The starting design was a 63-residue minibinder that laid its first and third helices against a four helix bundle protein from Blastocatellia. All structures and binding effects described here were predicted by computation, and none was measured in the laboratory.

Target sequence: MDKFELEKRTKRFALRIIAFAASLPQSKACAVIEYQLVKAGTSVGANYREANRGESRADFSHKIAIVEKECSESQYWLELCEEAELGNRDQRRWLLQESGELLAIFTSVGRSTKANRVRA

Starting binder: QDLERELTPEEAEEYKKRVVSWFSVGAKETGKEDKVPEFFQALQPARTAEEIAEIAIEHYQKL

Predicted complex (target, then binder):
Amino acid sequence: MDKFELEKRTKRFALRIIAFAASLPQSKACAVIEYQLVKAGTSVGANYREANRGESRADFSHKIAIVEKECSESQYWLELCEEAELGNRDQRRWLLQESGELLAIFTSVGRSTKANRVRA
Amino acid sequence: QDLERELTPEEAEEYKKRVVSWFSVGAKETGKEDKVPEFFQALQPARTAEEIAEIAIEHYQKL
């Protein structure tokens, strides 16, 4: 998967995070989950785009670690939604699976970047 | 699935209200509350969930 495809994929993830969060019930408890989920979910793609604009392998590696953190945080909030049965089930489960797949992808990218830095 | 469907005025208003609410929290956290009116105005022509979310992502990146 090239970087343009992954940027598109992370943008699609962000769009679907926002749509899912907008469908949640309006309560104080959901407002916290909504904001945290939207913040983490939109940050995945934003930080990946910044990583691709970085000027060094060390900068790229650092930003990829941030992307990994945001994927993991998105996953946490989606797991809370799953356990509380909040929101549309199909949308929630798609997002849960996608967050896990993105986390696996970015973990692999991070490991490859560190290996290339050491050899270079 | 239905992100490209044209929203009714009521659906669009509710969706915009939700994204502005989240943006306002973020803007307060980063000391950029002066950006909230700009975001609200940018949302006005949007008529689909996709359009609203794209504008929101663009503005959230600036916080």

From helix 1, the binder's Tyr15 and Trp22 covered a largely nonpolar patch that included target Ile18, Ala22 and Val38. Binder Arg18 formed a salt bridge with target Glu34 and hydrogen bonds to the target backbone at Ala21, Ala22 and Leu24. From helix 3, Ala53, Ile57 and Tyr60 lay across a strip containing target Leu15, Ile18, Val38 and Thr42. Each trial changed the binder and was compared with the baseline, the best design up to that point.

Trial 1, Phe39Leu, was disfavored by the calculation. Neither side chain at this helix 2 position kept contact with the target, although binder Trp22 lost its packing against target Tyr35. The smaller residue may have altered how the binder's helices sat together.

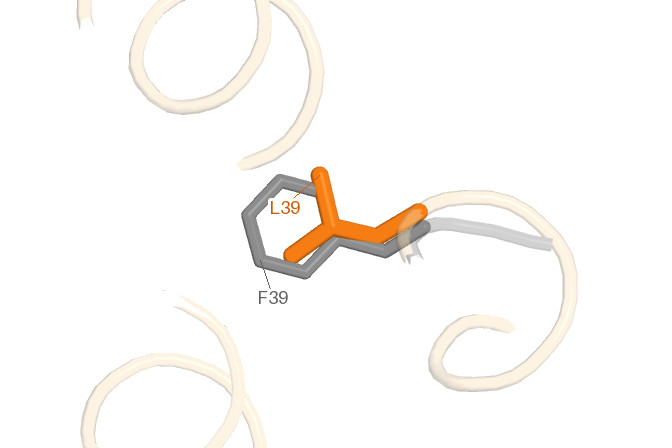
Phe39Leu, with no target residue near enough to draw; close-ups show the old side chain in gray, the new one in orange and target residues in blue. The close-ups each come from a single predicted structure, whose polar contacts are dashed; the discussion ignores those that don't recur across predictions.

In trial 2, Val25Phe gave a poorer predicted binder. Both residues reached target Tyr35 from helix 1, but with phenylalanine present, binder Glu29 no longer packed against that tyrosine. The larger ring perhaps crowded its neighbor one turn along the helix.

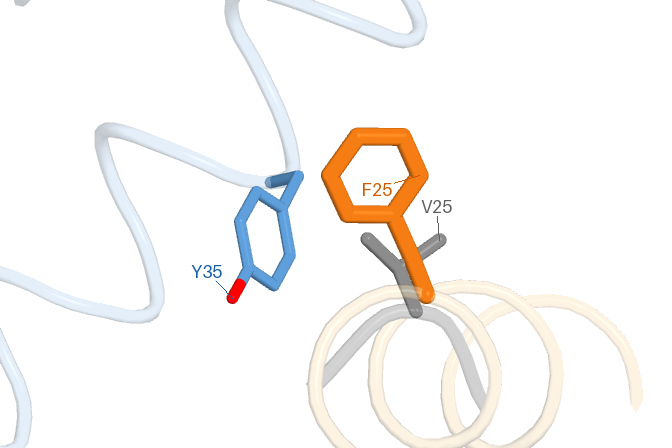
Val25Phe beside target Tyr35.

Trial 3 combined Trp22Ser/Glu29Gln/Glu50Tyr and was disfavored by the calculation. Tryptophan had spanned target Ala21, Ala22, Glu34, Tyr35 and Val38, whereas serine held only Glu34. Binder Gln29 gave up the hydrogen bond to target Tyr35, while Tyr50 on helix 3 picked up target Lys11. Losing the broad indole surface was a plausible cause, though the changes were not separated.

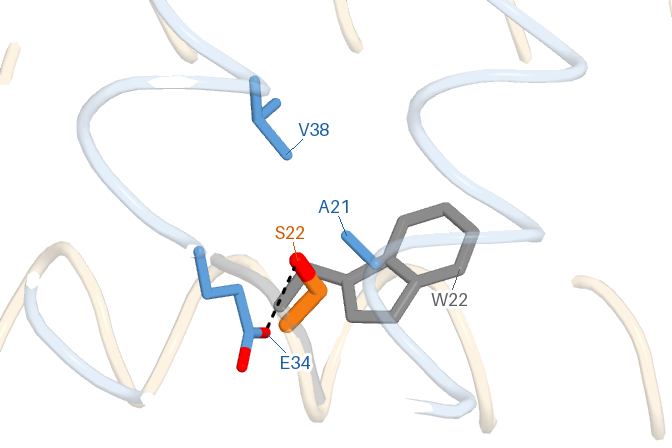
Trp22Ser with target Ala21, Glu34 and Val38, the old binder laid onto the new pose.

Ala53Trp, in trial 4, made a far poorer predicted binder. The alanine methyl on helix 3 had fitted against target Leu15 and Ile18, and with tryptophan there the binder could not be placed reliably. The helices probably approached too closely at this point to admit a large ring.

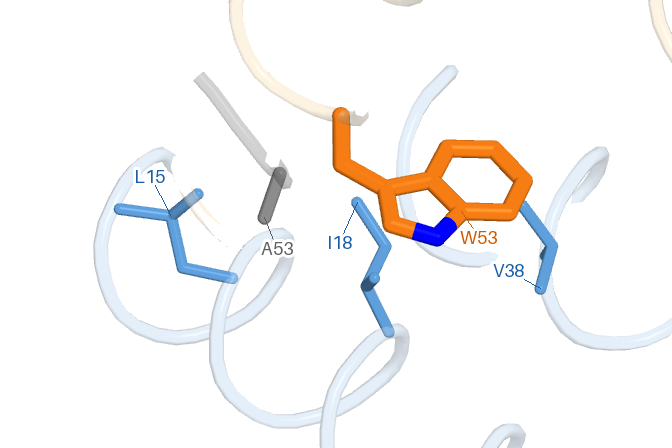
Ala53Trp with target Leu15, Ile18 and Val38.

Trial 5 tested Tyr60Trp, which left predicted binding about the same. Tyrosine had rested on target Val38, and tryptophan extended that contact to target Ile18 and Thr42. Touching more of the surface brought no clear benefit, and the starting design remained the baseline.

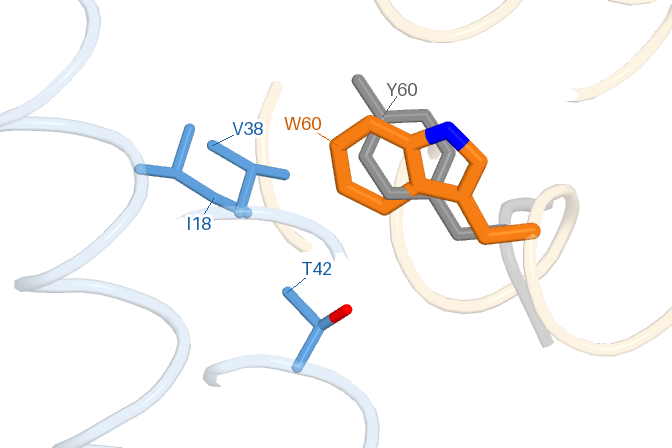
Tyr60Trp with target Ile18, Val38 and Thr42.

In trial 6, Asp34Glu/Ala46Gly/Tyr60Leu was favored by the calculation. Binder positions 34, in helix 2, and 46, in a loop, had no persistent target contact before or after. Leu60 kept the contact with target Val38 and added target Tyr35. Around it the interface shifted: binder Trp22 moved from target Ala21 and Ala22 onto Ile18, binder Val25 gained target Ala31, and binder Glu50 settled against target Leu15, while binder Arg18 lost its hydrogen bond to the backbone of target Ala21. A branched aliphatic side chain may have suited this nonpolar patch, but the gain could not be assigned to leucine alone. All three changes were carried forward.

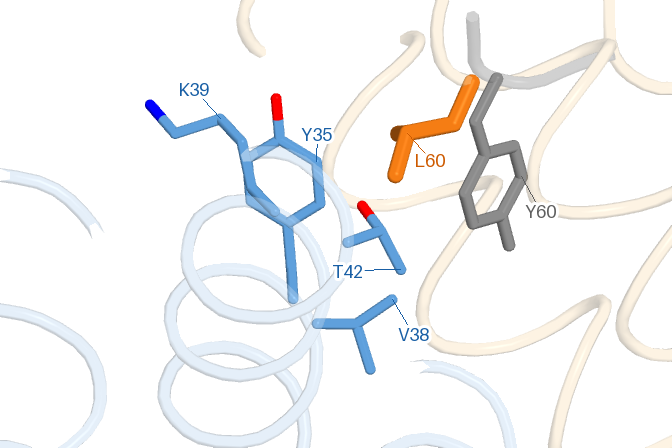
Tyr60Leu with target Tyr35, Val38, Lys39 and Thr42.

Trial 7 repeated Phe39Leu on the new baseline and produced a better predicted binder. The position still lay away from the target, and the contacts offered no explanation. Since the same change had been disfavored in trial 1, its effect evidently depended on the changes from trial 6, possibly through packing within the binder. Leu39 was kept.

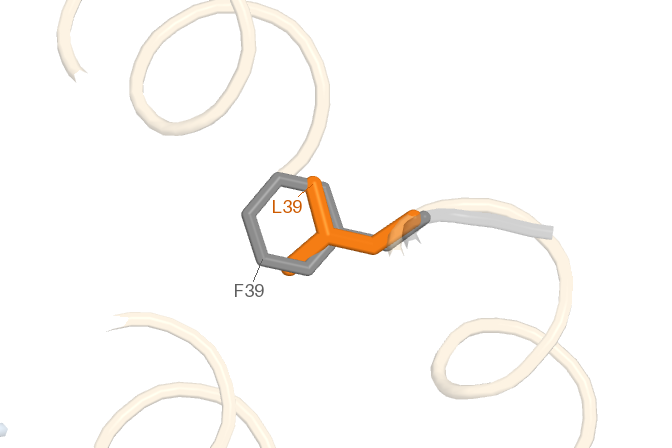
Phe39Leu, with no target residue close enough to show.

With Pro37Glu, trial 8 was essentially neutral in the calculation. Replacing a proline can make a helix more regular, but neither residue at this helix 2 site engaged the target, and the baseline retained proline.

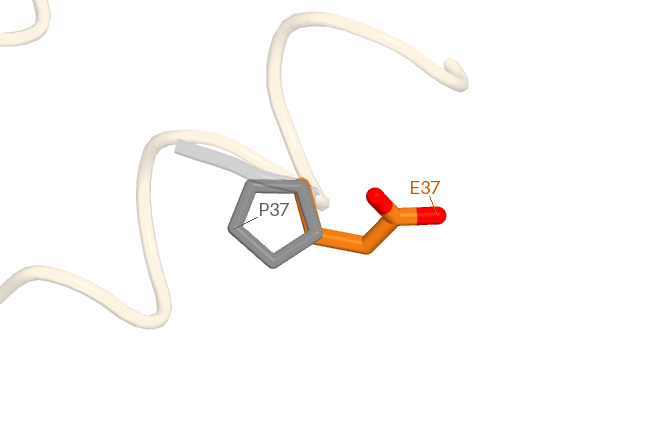
Pro37Glu, with no target residue within drawing range.

The calculation strongly disfavored Trp22Met in trial 9. The indole had covered target Ile18, Glu34, Tyr35 and Val38, while methionine reached only target Ala21 and Glu34. Binder Leu60 also came off target Val38, and binder Glu14 lost its hydrogen bond to target Gln26. Hydrophobic character alone seemed insufficient here, since a slender, flexible chain cannot fill the space of a flat double ring.

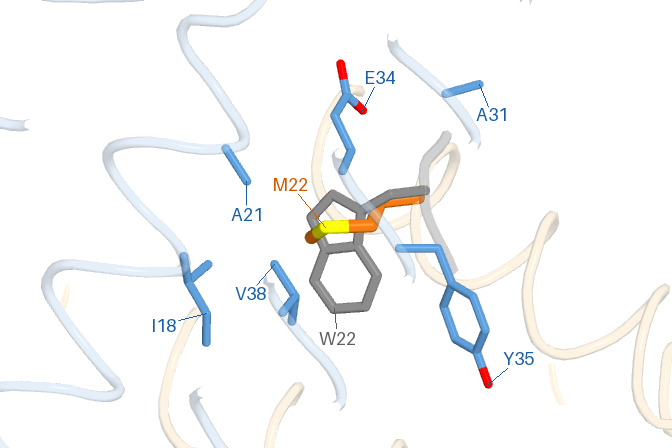
Trp22Met among target Ile18, Ala21, Glu34, Tyr35 and Val38.

Trial 10, Trp22Ile/Glu29Trp/Ala53Met, yielded a much poorer predicted binder. No dependable arrangement of the complex emerged, so the new contacts were unknown. The variant removed the indole from the middle of the interface and enlarged the alanine facing target Ile18. Either could have hurt, judging from trials 9 and 4, and the contribution of binder Trp29 was unresolved.

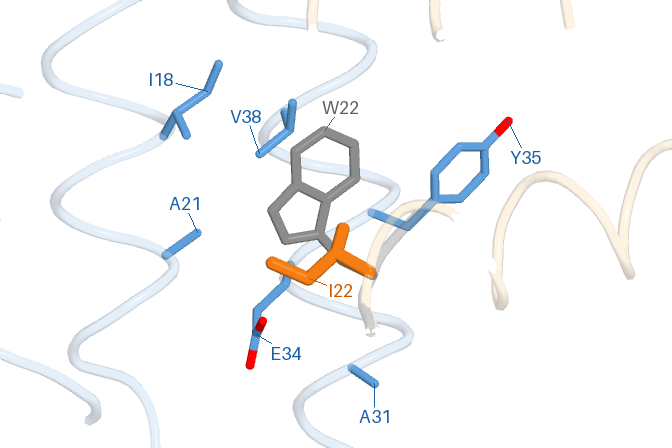
Trp22Ile with target Ile18, Glu34, Tyr35 and Val38, the variant laid onto the earlier design's pose.

In trial 11, Ile57Gln was heavily disfavored by the calculation. Isoleucine on helix 3 had bridged target Ile18 and Thr42, and glutamine kept only the threonine. A new contact between binder Glu54 and target Leu15 did not compensate. The likely cost was placing a polar amide, which needs water or hydrogen bond partners, where a hydrocarbon had met a nonpolar surface.

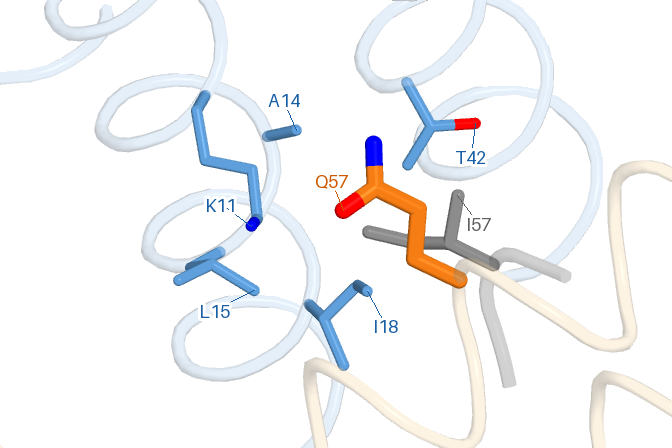
Ile57Gln with target Leu15, Ile18 and Thr42.

Trial 12 introduced Arg18Trp/Glu29Leu/Leu60Ser, and the result was a far poorer predicted binder. Binder Trp18 lay against target Ile18, Ala21 and Ala22, but replaced neither the arginine's salt bridge to target Glu34 nor its hydrogen bonds to the target backbone. Ser60 left target Tyr35 and Val38 and only grazed Lys39, although binder Leu29 did pack against Tyr35. Polar anchoring and nonpolar cover were lost together, so both may have contributed.

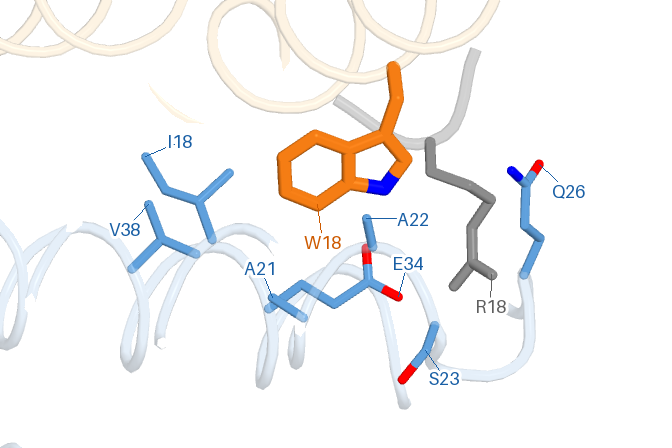
Arg18Trp with target Ile18, Ala21, Ala22, Gln26 and Glu34.

Leu60Ser alone, in trial 13, was also strongly disfavored by the calculation. Without the leucine against target Tyr35 and Val38, the position of the binder became uncertain. Tyrosine, tryptophan and leucine had all been accommodated here, which suggested a need for substantial nonpolar surface that a small hydroxyl side chain could not supply.

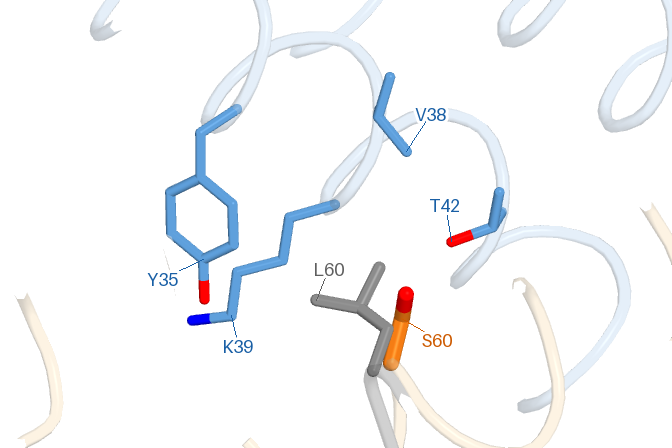
Leu60Ser with target Tyr35, Val38, Lys39 and Thr42.

Trial 14, Glu14Ser/Arg18Tyr/Val19Ala, gave a much poorer predicted binder. All three sites lay on helix 1. Ser14 no longer bonded to target Gln26, and binder Ala19 lost the valine's light touch on target Ile18. Tyr18 hydrogen bonded to target Glu34, but lacked the arginine's charge pairing and backbone bonds. A salt bridge gained between binder Glu50 and target Lys11 did not offset the losses, whose individual weights were unclear.

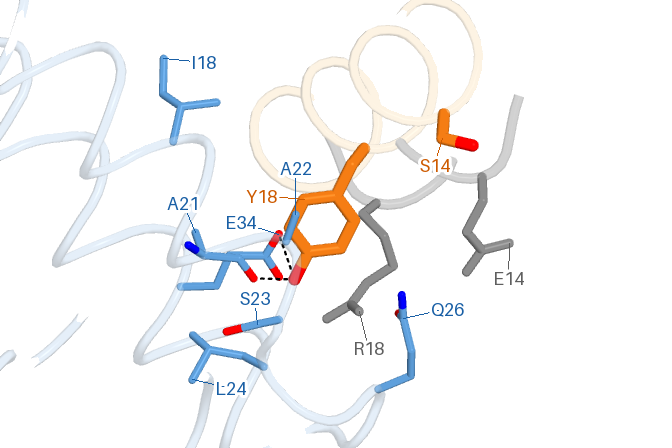
Arg18Tyr and Glu14Ser with target Ala21, Ala22, Leu24, Gln26 and Glu34.

In trial 15, the calculation favored Ile55Thr. Neither residue at this helix 3 position made lasting contact with the target. Elsewhere, binder Tyr15 gained a hydrogen bond to the backbone of target Ala19, and binder Leu3 came away from target Arg16. The benefit was presumably indirect, perhaps a small adjustment in how the helices were seated. Thr55 joined the baseline.

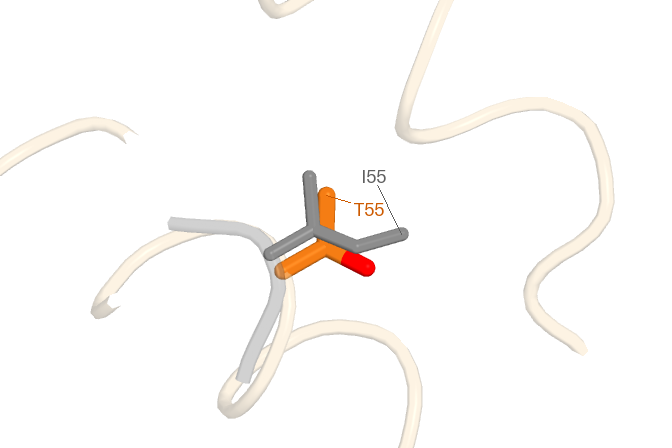
Ile55Thr, with no target residue near enough to appear.

Trial 16 tested Val19Ala by itself and gave a far poorer predicted binder. The valine had only brushed target Ile18, and alanine made no regular contact, a difference too small to explain the result. Valine may have supported the binder's own packing beside Arg18 and Trp22. This also cautioned against blaming trial 14 entirely on the missing arginine.

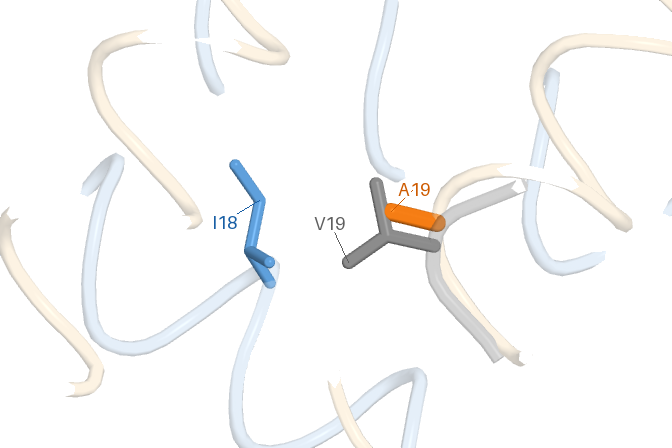
Val19Ala near target Ile18.

Glu29Gln, in trial 17, made no appreciable difference to predicted binding and was not adopted. Glutamate had hydrogen bonded to target Tyr35, whereas glutamine packed against it. A negative charge therefore seemed dispensable at this end of helix 1.

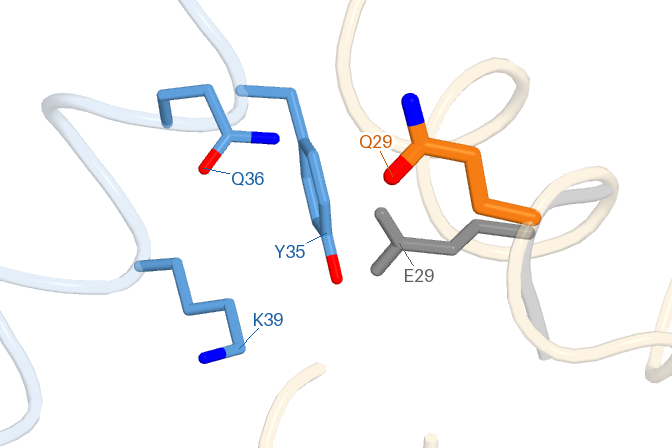
Glu29Gln with target Tyr35, Gln36 and Lys39.

In trial 18, Trp22Asn was strongly disfavored by the calculation. Asparagine hydrogen bonded to both the side chain and backbone of target Glu34 and still touched Val38, but lost target Ile18 and Tyr35. Binder Val25 also separated from target Ala31 and Val32. The added hydrogen bonds apparently could not replace the broad packing of the indole.

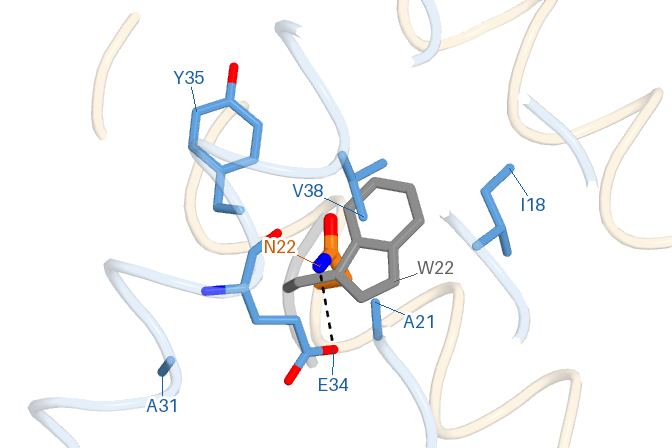
Trp22Asn among target Ile18, Ala31, Glu34, Tyr35 and Val38.

Trial 19 combined Glu4Arg/Arg18Glu/Trp22Lys and produced a much poorer predicted binder, with no trustworthy model of the complex. Binder Glu4, in a loop, had only skimmed target Arg12. In the baseline geometry, Glu18 would have faced the like charge of target Glu34, and Lys22 would have brought a charge onto the patch around target Ile18 and Val38. Both were plausible penalties, though neither was tested alone.

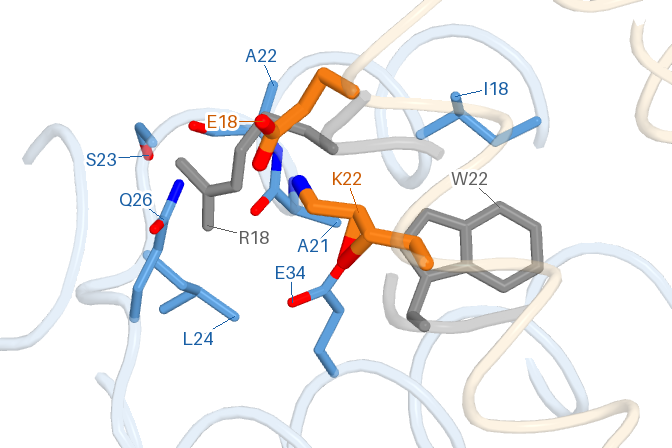
Trp22Lys and Arg18Glu with target Ile18, Ala21, Ala22, Gln26 and Glu34.

The best design was the one from trial 15, carrying Asp34Glu/Phe39Leu/Ala46Gly/Ile55Thr/Tyr60Leu. It was a far better predicted binder than the start, and its interface was modelled with confidence. Of its changed residues, only Leu60 contacted the target.

Final binder: QDLERELTPEEAEEYKKRVVSWFSVGAKETGKEEKVPELFQALQPGRTAEEIAETAIEHLQKL

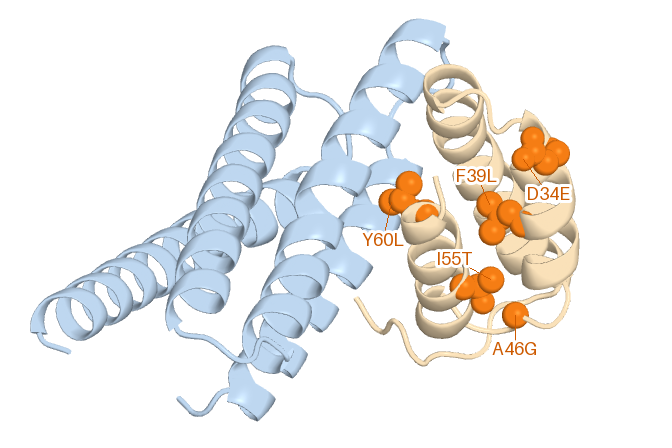
The whole final complex, with the target in pale blue, the binder in pale orange and side chains that differ from the start as orange spheres.

Taken together, the predictions favored a binder with a closely fitted nonpolar center and a polar anchor beside it. On helix 1, that meant tryptophan at position 22 over target Ile18, Glu34, Tyr35 and Val38, with valines at 19 and 25. Arginine at 18 paired with target Glu34 and bonded to the target backbone, and every variant lacking it was disfavored, although each carried other changes. Binder Glu14 and Tyr15 added hydrogen bonds to target Gln26 and the Ala19 backbone, while position 29 accepted glutamate or glutamine. On helix 3, the predictions favored a small alanine at 53, a nonpolar isoleucine at 57, and a sizable hydrophobic residue such as leucine at 60, against target Val38.

The changes to avoid, by the same calculations, were added bulk at binder positions 25 and 53, smaller or polar substitutes for Trp22, alanine at 19, and a polar residue such as glutamine at 57 or serine at 60. Away from the interface, binder Leu39 and Thr55 improved predicted binding, but Leu39 did so only after other changes were in place, so such positions had to be judged in the design that carried them.